A nanobody against endoribonuclease YoeB

The starting design was a nanobody that lay across a helix of YoeB, an endoribonuclease from Actinomycetes, with its CDR3 reaching onto the preceding loop. All structures and outcomes here were computed by a prediction model, and none was confirmed by experiment.

Target sequence: MARGNHGVGSRSHPLPTARSRPTPGPWDENAWDDYLWWQAQDRKVLRRINTLLTDIQRNGNDGIGKPEALKHDFAGYWSRRITDEHRLVYKIHANEIRVAACRYHYG

Starting nanobody: QVQLQESGGGLVQPGGSLRLSCAASGSIFSNGAVGWYRQVPGKERELVATITSSGRTFFADSARGRFTISRGNAKNTVYLQMNNLKPEDTAVYYCWSGNRRYWLEYTWGQGTQVTVSS

Predicted structure:
Amino acid sequence: MARGNHGVGSRSHPLPTARSRPTPGPWDENAWDDYLWWQAQDRKVLRRINTLLTDIQRNGNDGIGKPEALKHDFAGYWSRRITDEHRLVYKIHANEIRVAACRYHYG
Amino acid sequence: QVQLQESGGGLVQPGGSLRLSCAASGSIFSNGAVGWYRQVPGKERELVATITSSGRTFFADSARGRFTISRGNAKNTVYLQMNNLKPEDTAVYYCWSGNRRYWLEYTWGQGTQVTVSS
């Protein structure tokens, strides 16, 4: 019965509380082609991208892969690190995860 | 839910050819990709080839130069032409579909066995 840090404790087996998880949304056409290219070329990178997408679904912009809000022409977008060379660039908009890039990185 | 059905597998001698077909029960080809994976017992499924709704193709290194992939949108069918088959191509081949809009909704067929041996 202990109250947690801010309210009445959840019952056993709780679902995520009031916040809904964002759902899959569209990929940019070039980003989709790069995802399919990774699927053909590098299984480890593809798995990392999928892991990051699952994490975004669960945690929004506060998860693994050093989330970073992008600026200037990409305001509203976020990045996650795939590798030293590659970034996953996405936006959560209207409760959808919209993917803008999954190859290379922006400056 | 869209269903995928593979056909065309079988037994073939090394150097031979087979053509696999994947028929879809719905309109999954308009906004995504369709392709083929294969699986050898005890190993993970691996990509063989993919074709997008715009007709772009991607091949794993093991397939490049020997396999071709094509799509007949009017029939909701994708074909994998496999030439110069080798014993290491022996596997269960699965048709796979992904949707650019709903990318977590992957669809798999039931698989078709390809066996390359003398």

Numbering is sequential along each chain and follows no antibody scheme. The nanobody's Ala33, Thr50 and Phe58 gathered around target Leu36, while its Tyr37, Leu47 and Trp96 surrounded target Gln39. Salt bridges joined its Arg56 to target Asp33 and its Glu44 to target Arg43 and Arg47. Every substitution was made in the nanobody, and each mutant was compared with its parent, the best design up to that point.

The first mutant changed Trp96 to Ser and Trp103 to Tyr. Trp96 had rested against target Gln39, while Trp103 had met target Pro24, Trp27 and Leu53 and hydrogen-bonded to the Gly25 backbone. It scored far below the parent and could not be placed reliably. Shrinking two large rings may have removed too much buried surface.

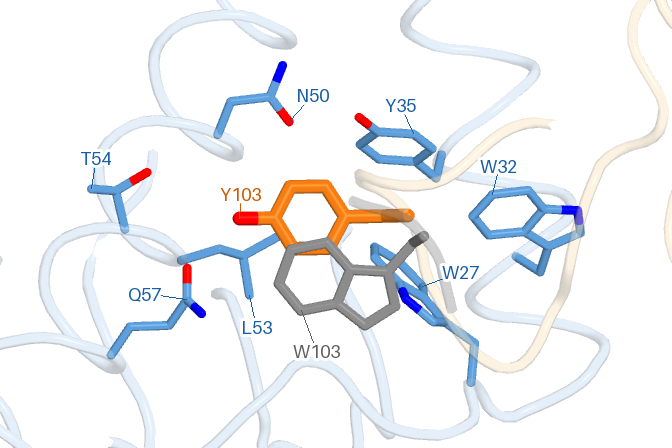
Trp103 to Tyr near target Trp27, Trp32 and Leu53, with the old side chain gray, the new one orange and target residues blue. The close-ups each come from a single predicted structure, whose polar contacts are dashed; the description keeps to bonds found in a majority of the models.

Next came Gly98 to Tyr, at the edge of target Trp32, and Leu104 to Lys, against target Pro24. The modelled interface deteriorated severely, leaving no dependable pose. Either crowding by the ring or a charge replacing a nonpolar contact could have been responsible.

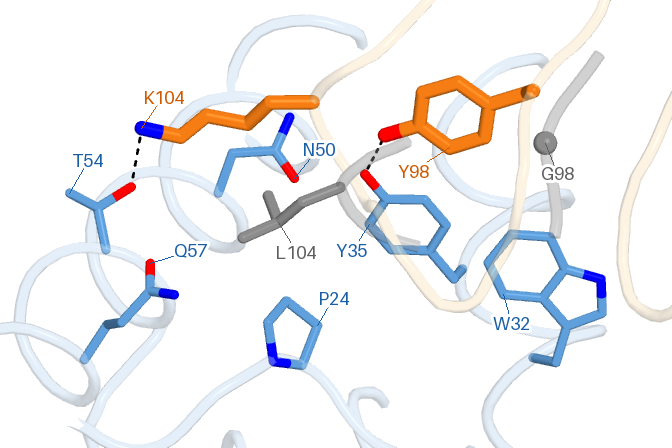
Gly98 to Tyr and Leu104 to Lys, with target Pro24, Trp32 and Tyr35.

Arg101 to Ser replaced the salt-bridge partner of target Glu96. Predicted binding was essentially unchanged. Serine only skimmed target Pro24 to Pro26, so the bridge was apparently dispensable in this parent.

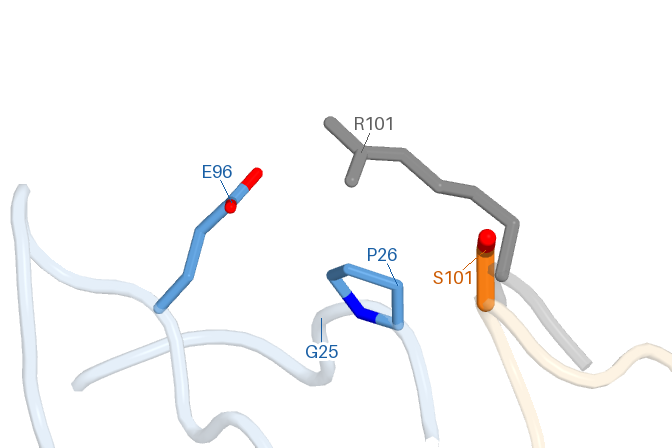
Arg101 to Ser beside target Gly25, Pro26 and Glu96.

In CDR1, Gly32 to Ser added a side chain where the nanobody just brushed target Trp32. This mutant scored about level with the parent. Serine found no steady partner, and some contacts elsewhere with target Gln39 and Trp27 lapsed without evident cost. The starting design remained the parent.

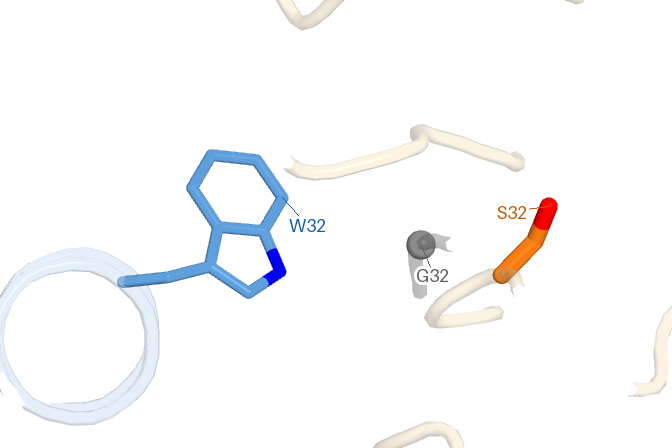
Gly32 to Ser next to target Trp32.

Asn99 to Pro, on the fringe of target Trp32, was paired with Trp103 to Ile, which removed the ring lying against target Pro24, Trp27 and Leu53. The pair was predicted to destabilize the complex greatly, and no trustworthy pose emerged. Proline may have distorted CDR3, though its effect could not be separated from loss of the ring.

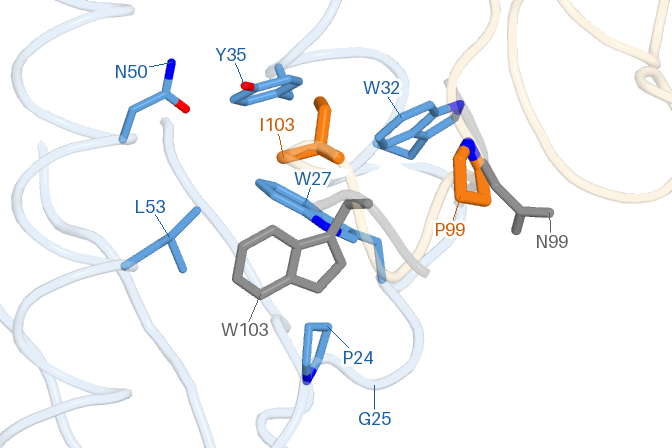
Asn99 to Pro and Trp103 to Ile, laid onto the earlier pose near target Pro24, Trp27 and Trp32.

Trp96 to Tyr exchanged the aromatic residue resting on target Gln39. The modelled interface improved, and this mutant became the parent. Tyr96 hydrogen-bonded to Gln39, and the nanobody's Tyr106 moved its hydrogen bond from target Tyr35 to the same glutamine. An amide can both donate and accept hydrogen bonds, so hydroxyls probably suited it better than packing alone.

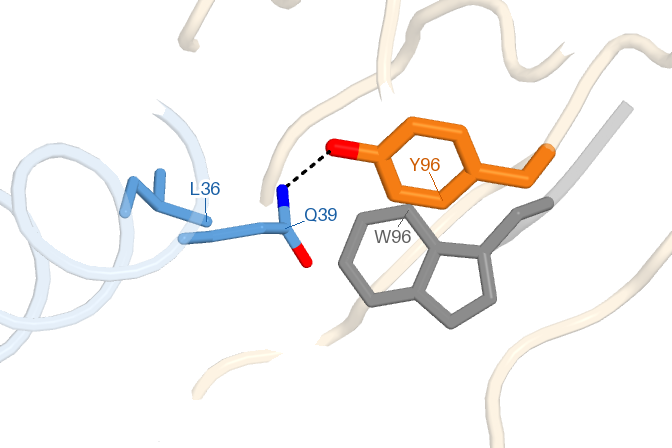
Trp96 to Tyr with target Leu36 and Gln39.

Ser54 to Asn was then combined with Arg100 to Leu. Ser54 had grazed target Glu29, whereas Arg100 had lain against target Glu29 and Trp32 and hydrogen-bonded to the Trp27 backbone. The mutant was expected to be a much weaker binder. Its pose was uncertain, but the more extensive contacts of Arg100 make that loss the likelier cause.

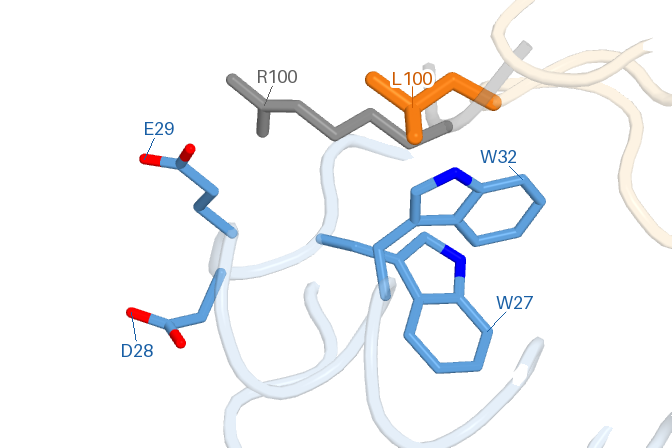
Arg100 to Leu among target Trp27, Glu29 and Trp32.

Arg101 to Ser and Trp103 to Tyr were now tried together. In this parent Arg101 leaned on target Pro26, and Trp103 nestled among target Pro24, Trp27, Trp32, Leu53 and Ile97. The combination scored below the parent. In a shifted pose, Tyr103 met target Asn50 and Leu53, and the Ser101 backbone took over hydrogen bonding to target Trp27 from Arg100. Lost packing against the target's tryptophans may explain the decline.

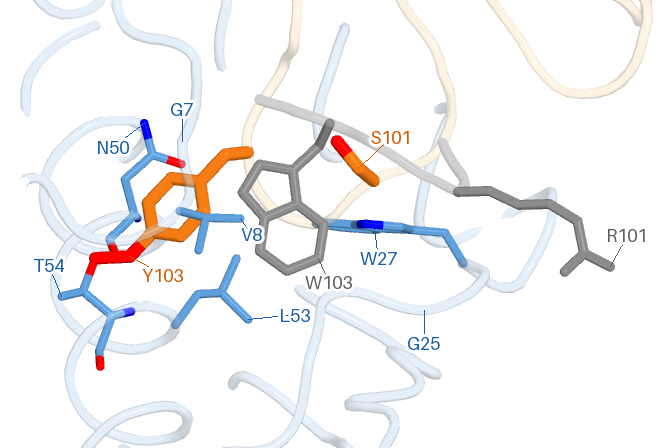
Arg101 to Ser and Trp103 to Tyr near target Trp27, Asn50 and Leu53, with the old binder laid onto the new pose.

Trp103 to Ile, on its own, put a smaller, branched side chain into that same hydrophobic patch. It was predicted to diminish binding. Isoleucine reached target Trp27, Trp32 and Tyr35 but not Pro24, Leu53 or Ile97, and the nanobody's Arg100 lost its backbone pairing with target Trp27. It seemed to fill the patch less completely.

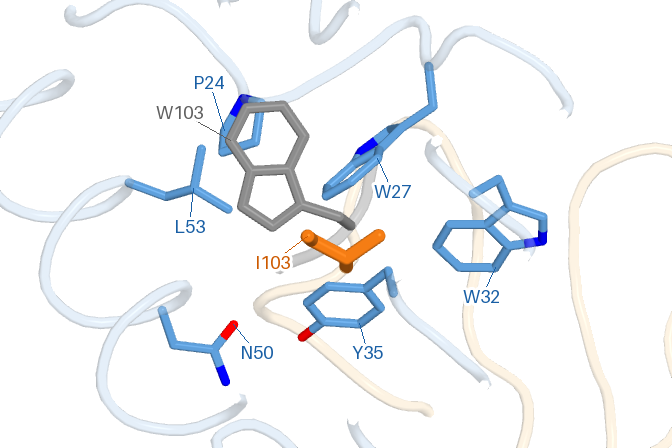
Trp103 to Ile near target Trp27, Trp32 and Tyr35, with the old binder laid onto the new pose.

In CDR2, Phe58 to Ile accompanied Phe59 to Tyr. Phe58 had covered target Asp33, Leu36 and Trp37, while Phe59 only just reached target Ala40 and Gln41. The modelled interface deteriorated sharply. Ile58 no longer met Asp33, and the nanobody's Tyr96 lost its hydrogen bond to target Gln39. A flat ring at position 58 probably spans this helix face better, although Tyr59 may share the blame.

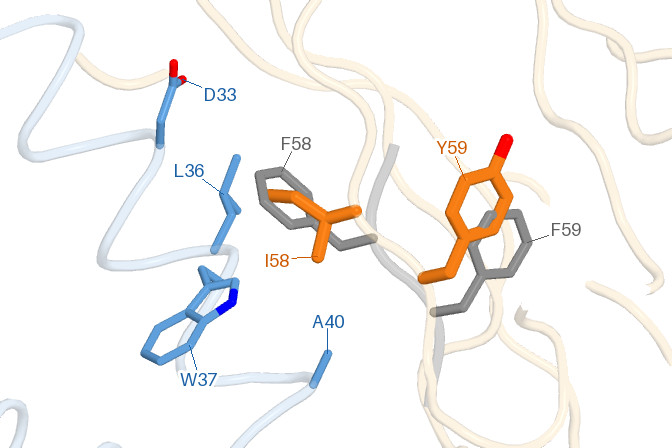
Phe58 to Ile and Phe59 to Tyr, with target Asp33, Leu36, Trp37 and Ala40.

Ser54 to Asn, near target Glu29, returned alongside Tyr106 to Arg, which replaced a hydrogen-bond partner of target Gln39. This mutant scored far below the parent and had no reliable placement. Arginine may have been a poor stand-in for the phenol ring, but Asn54 was never tested alone.

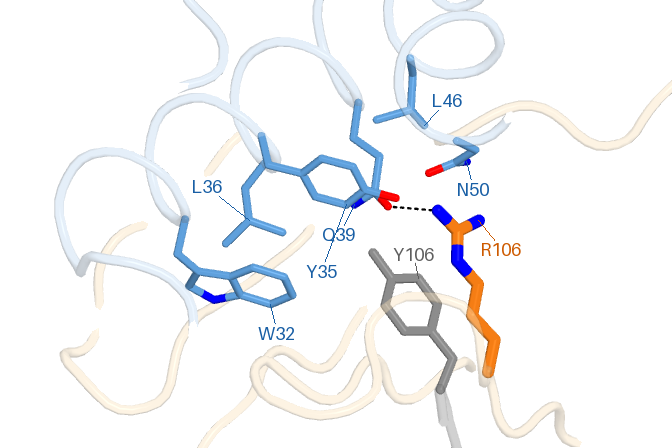
Tyr106 to Arg near target Tyr35, Leu36 and Gln39.

Another mutant joined Gly98 to Leu with Trp103 to Ile. The glycine had scarcely reached target Trp32, and the tryptophan had occupied the patch around target Trp27 and Leu53. Together they were predicted to stabilize the complex, and both were carried forward. The pose shifted, with Leu98 against target Trp32, Ile103 against target Trp27, Trp32 and Tyr35, and Arg100 forming a salt bridge to target Glu29. Because Ile103 alone had scored below the same parent, the gain depended on Leu98, which plausibly supplied nonpolar bulk that the smaller isoleucine lacked.

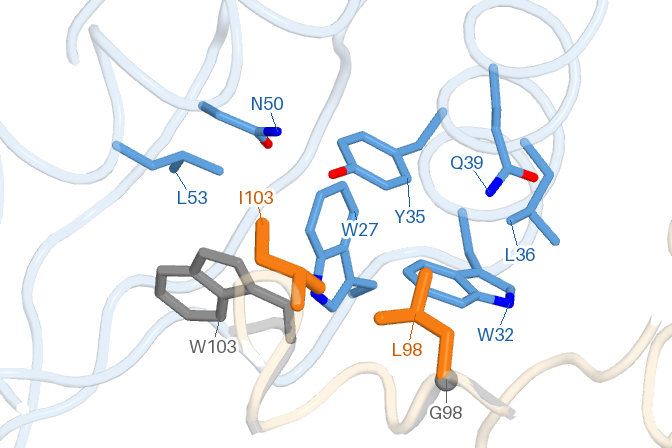
Gly98 to Leu and Trp103 to Ile near target Trp27, Trp32 and Tyr35, with the old binder laid onto the new pose.

Arg101 to Glu and Tyr106 to Phe followed. Arg101 had engaged target Gly25 and Glu96, and Tyr106 had hydrogen-bonded to target Gln39. The result was expected to be a weaker binder. Both new residues made only glancing contact. Charge reversal near Glu96 and removal of the hydroxyl were each plausible costs.

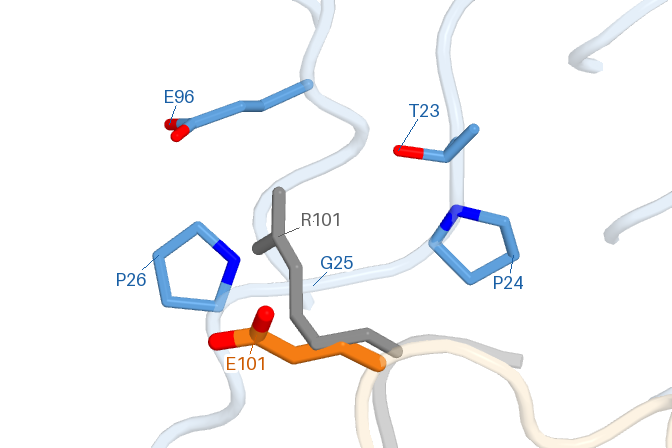
Arg101 to Glu with target Pro24, Gly25 and Glu96.

Thr52 to Ser trimmed a residue at the margin of target Leu36, while Arg100 to Ser shortened one that touched target Trp27, Glu29 and Trp32. The pair was predicted to boost binding and became the parent. Ser100 gave up the Glu29 salt bridge but kept the backbone hydrogen bond to Trp27 and the contact with Trp32, and Ser52 stayed peripheral. These contacts do not explain the gain.

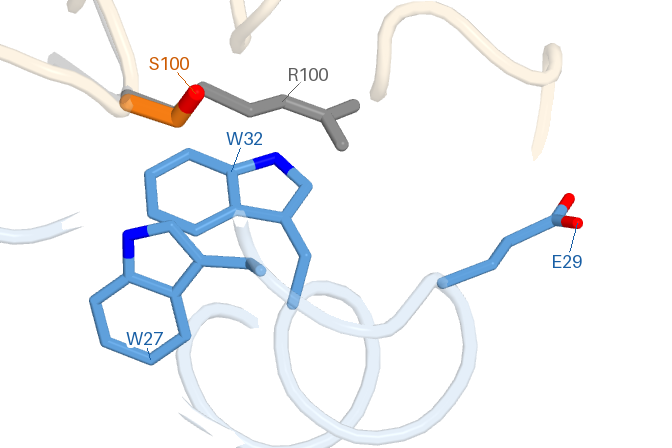
Arg100 to Ser beside target Trp27, Glu29 and Trp32.

Arg56 to Lys altered the residue paired with target Asp33. The modelled interface held steady, and the parent was kept. Lysine preserved both the packing and the salt bridge, suggesting that either positive side chain would serve.

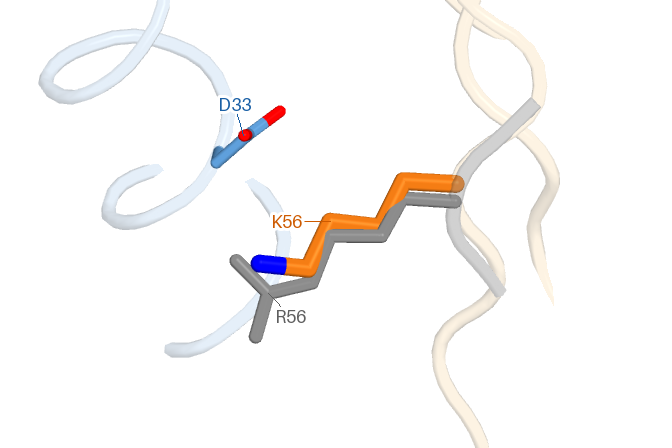
Arg56 to Lys opposite target Asp33.

Ser100 to Gly came with Arg101 to Pro. Ser100 had contacted target Trp27 and Trp32, while Arg101 had hydrogen-bonded to target Thr23 and the Pro24 backbone and bridged to Glu96. The mutant scored below the parent. As the pose moved, Pro101 took over Trp27 and Trp32, and the nanobody's Ile103 lost its aromatic partners. Its Leu104 picked up target Trp32 and Tyr35, but the rearranged loop apparently recovered less than it surrendered.

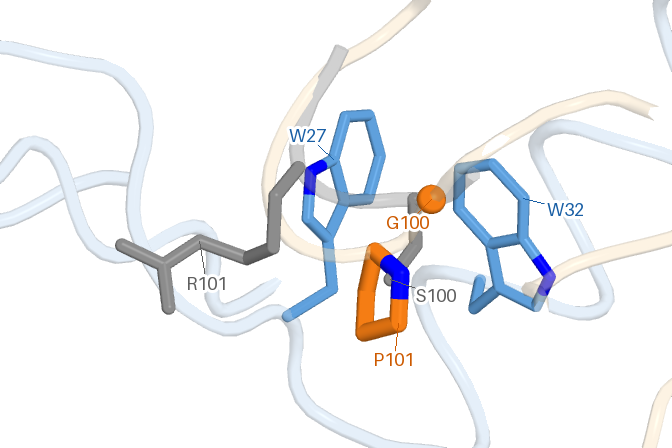
Ser100 to Gly and Arg101 to Pro near target Trp27 and Trp32, with the old binder laid onto the new pose.

Phe58 to Thr and Tyr106 to Lys replaced the ring over target Asp33, Leu36 and Trp37 and a hydroxyl bonded to target Gln39. They were predicted to diminish binding greatly. In the altered pose Thr58 retained only Trp37, Lys106 hardly reached Gln39, and the nanobody's Arg56 lost its salt bridge. This fitted the earlier signs that both aromatics mattered, though neither was ever changed alone.

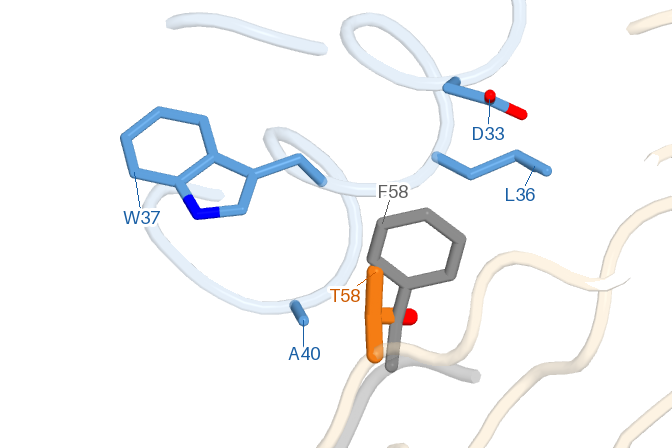
Phe58 to Thr with target Asp33, Leu36 and Trp37.

The best design therefore carried Thr52 to Ser, Trp96 to Tyr, Gly98 to Leu, Arg100 to Ser and Trp103 to Ile. It scored far above the starting nanobody, and its interface was predicted with confidence.

Final nanobody: QVQLQESGGGLVQPGGSLRLSCAASGSIFSNGAVGWYRQVPGKERELVATISSSGRTFFADSARGRFTISRGNAKNTVYLQMNNLKPEDTAVYYCYSLNSRYILEYTWGQGTQVTVSS

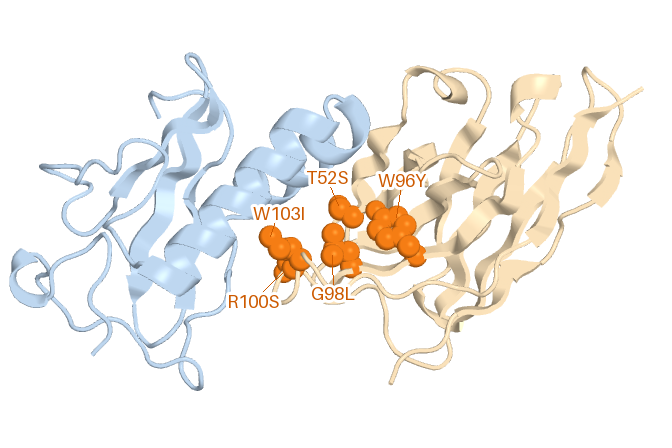
The final complex, with the target pale blue, the nanobody pale orange and the substituted side chains as orange spheres.

On this target, the predictions favor a binder that offers hydrogen bonds to Gln39 and nonpolar cover to Trp27, Trp32 and Tyr35. In the nanobody, that meant tyrosines at 37, 96 and 106, and leucine at 98 together with isoleucine at 103. They also favor phenylalanine at 58 over target Leu36 and Trp37, either arginine or lysine at 56 facing target Asp33, and a backbone hydrogen bond from position 100 to target Trp27, for which serine sufficed. Arginine at 101 suited the target's loop and Glu96, although serine was tolerated in the starting design.

The predictions disfavor isoleucine at 103 without support from Leu98. Less certainly, because these substitutions came in pairs, they argue against replacing Phe58 or Tyr106, putting proline at 99 or 101, placing a negative charge near target Glu96, or introducing a positive one at 104 or 106.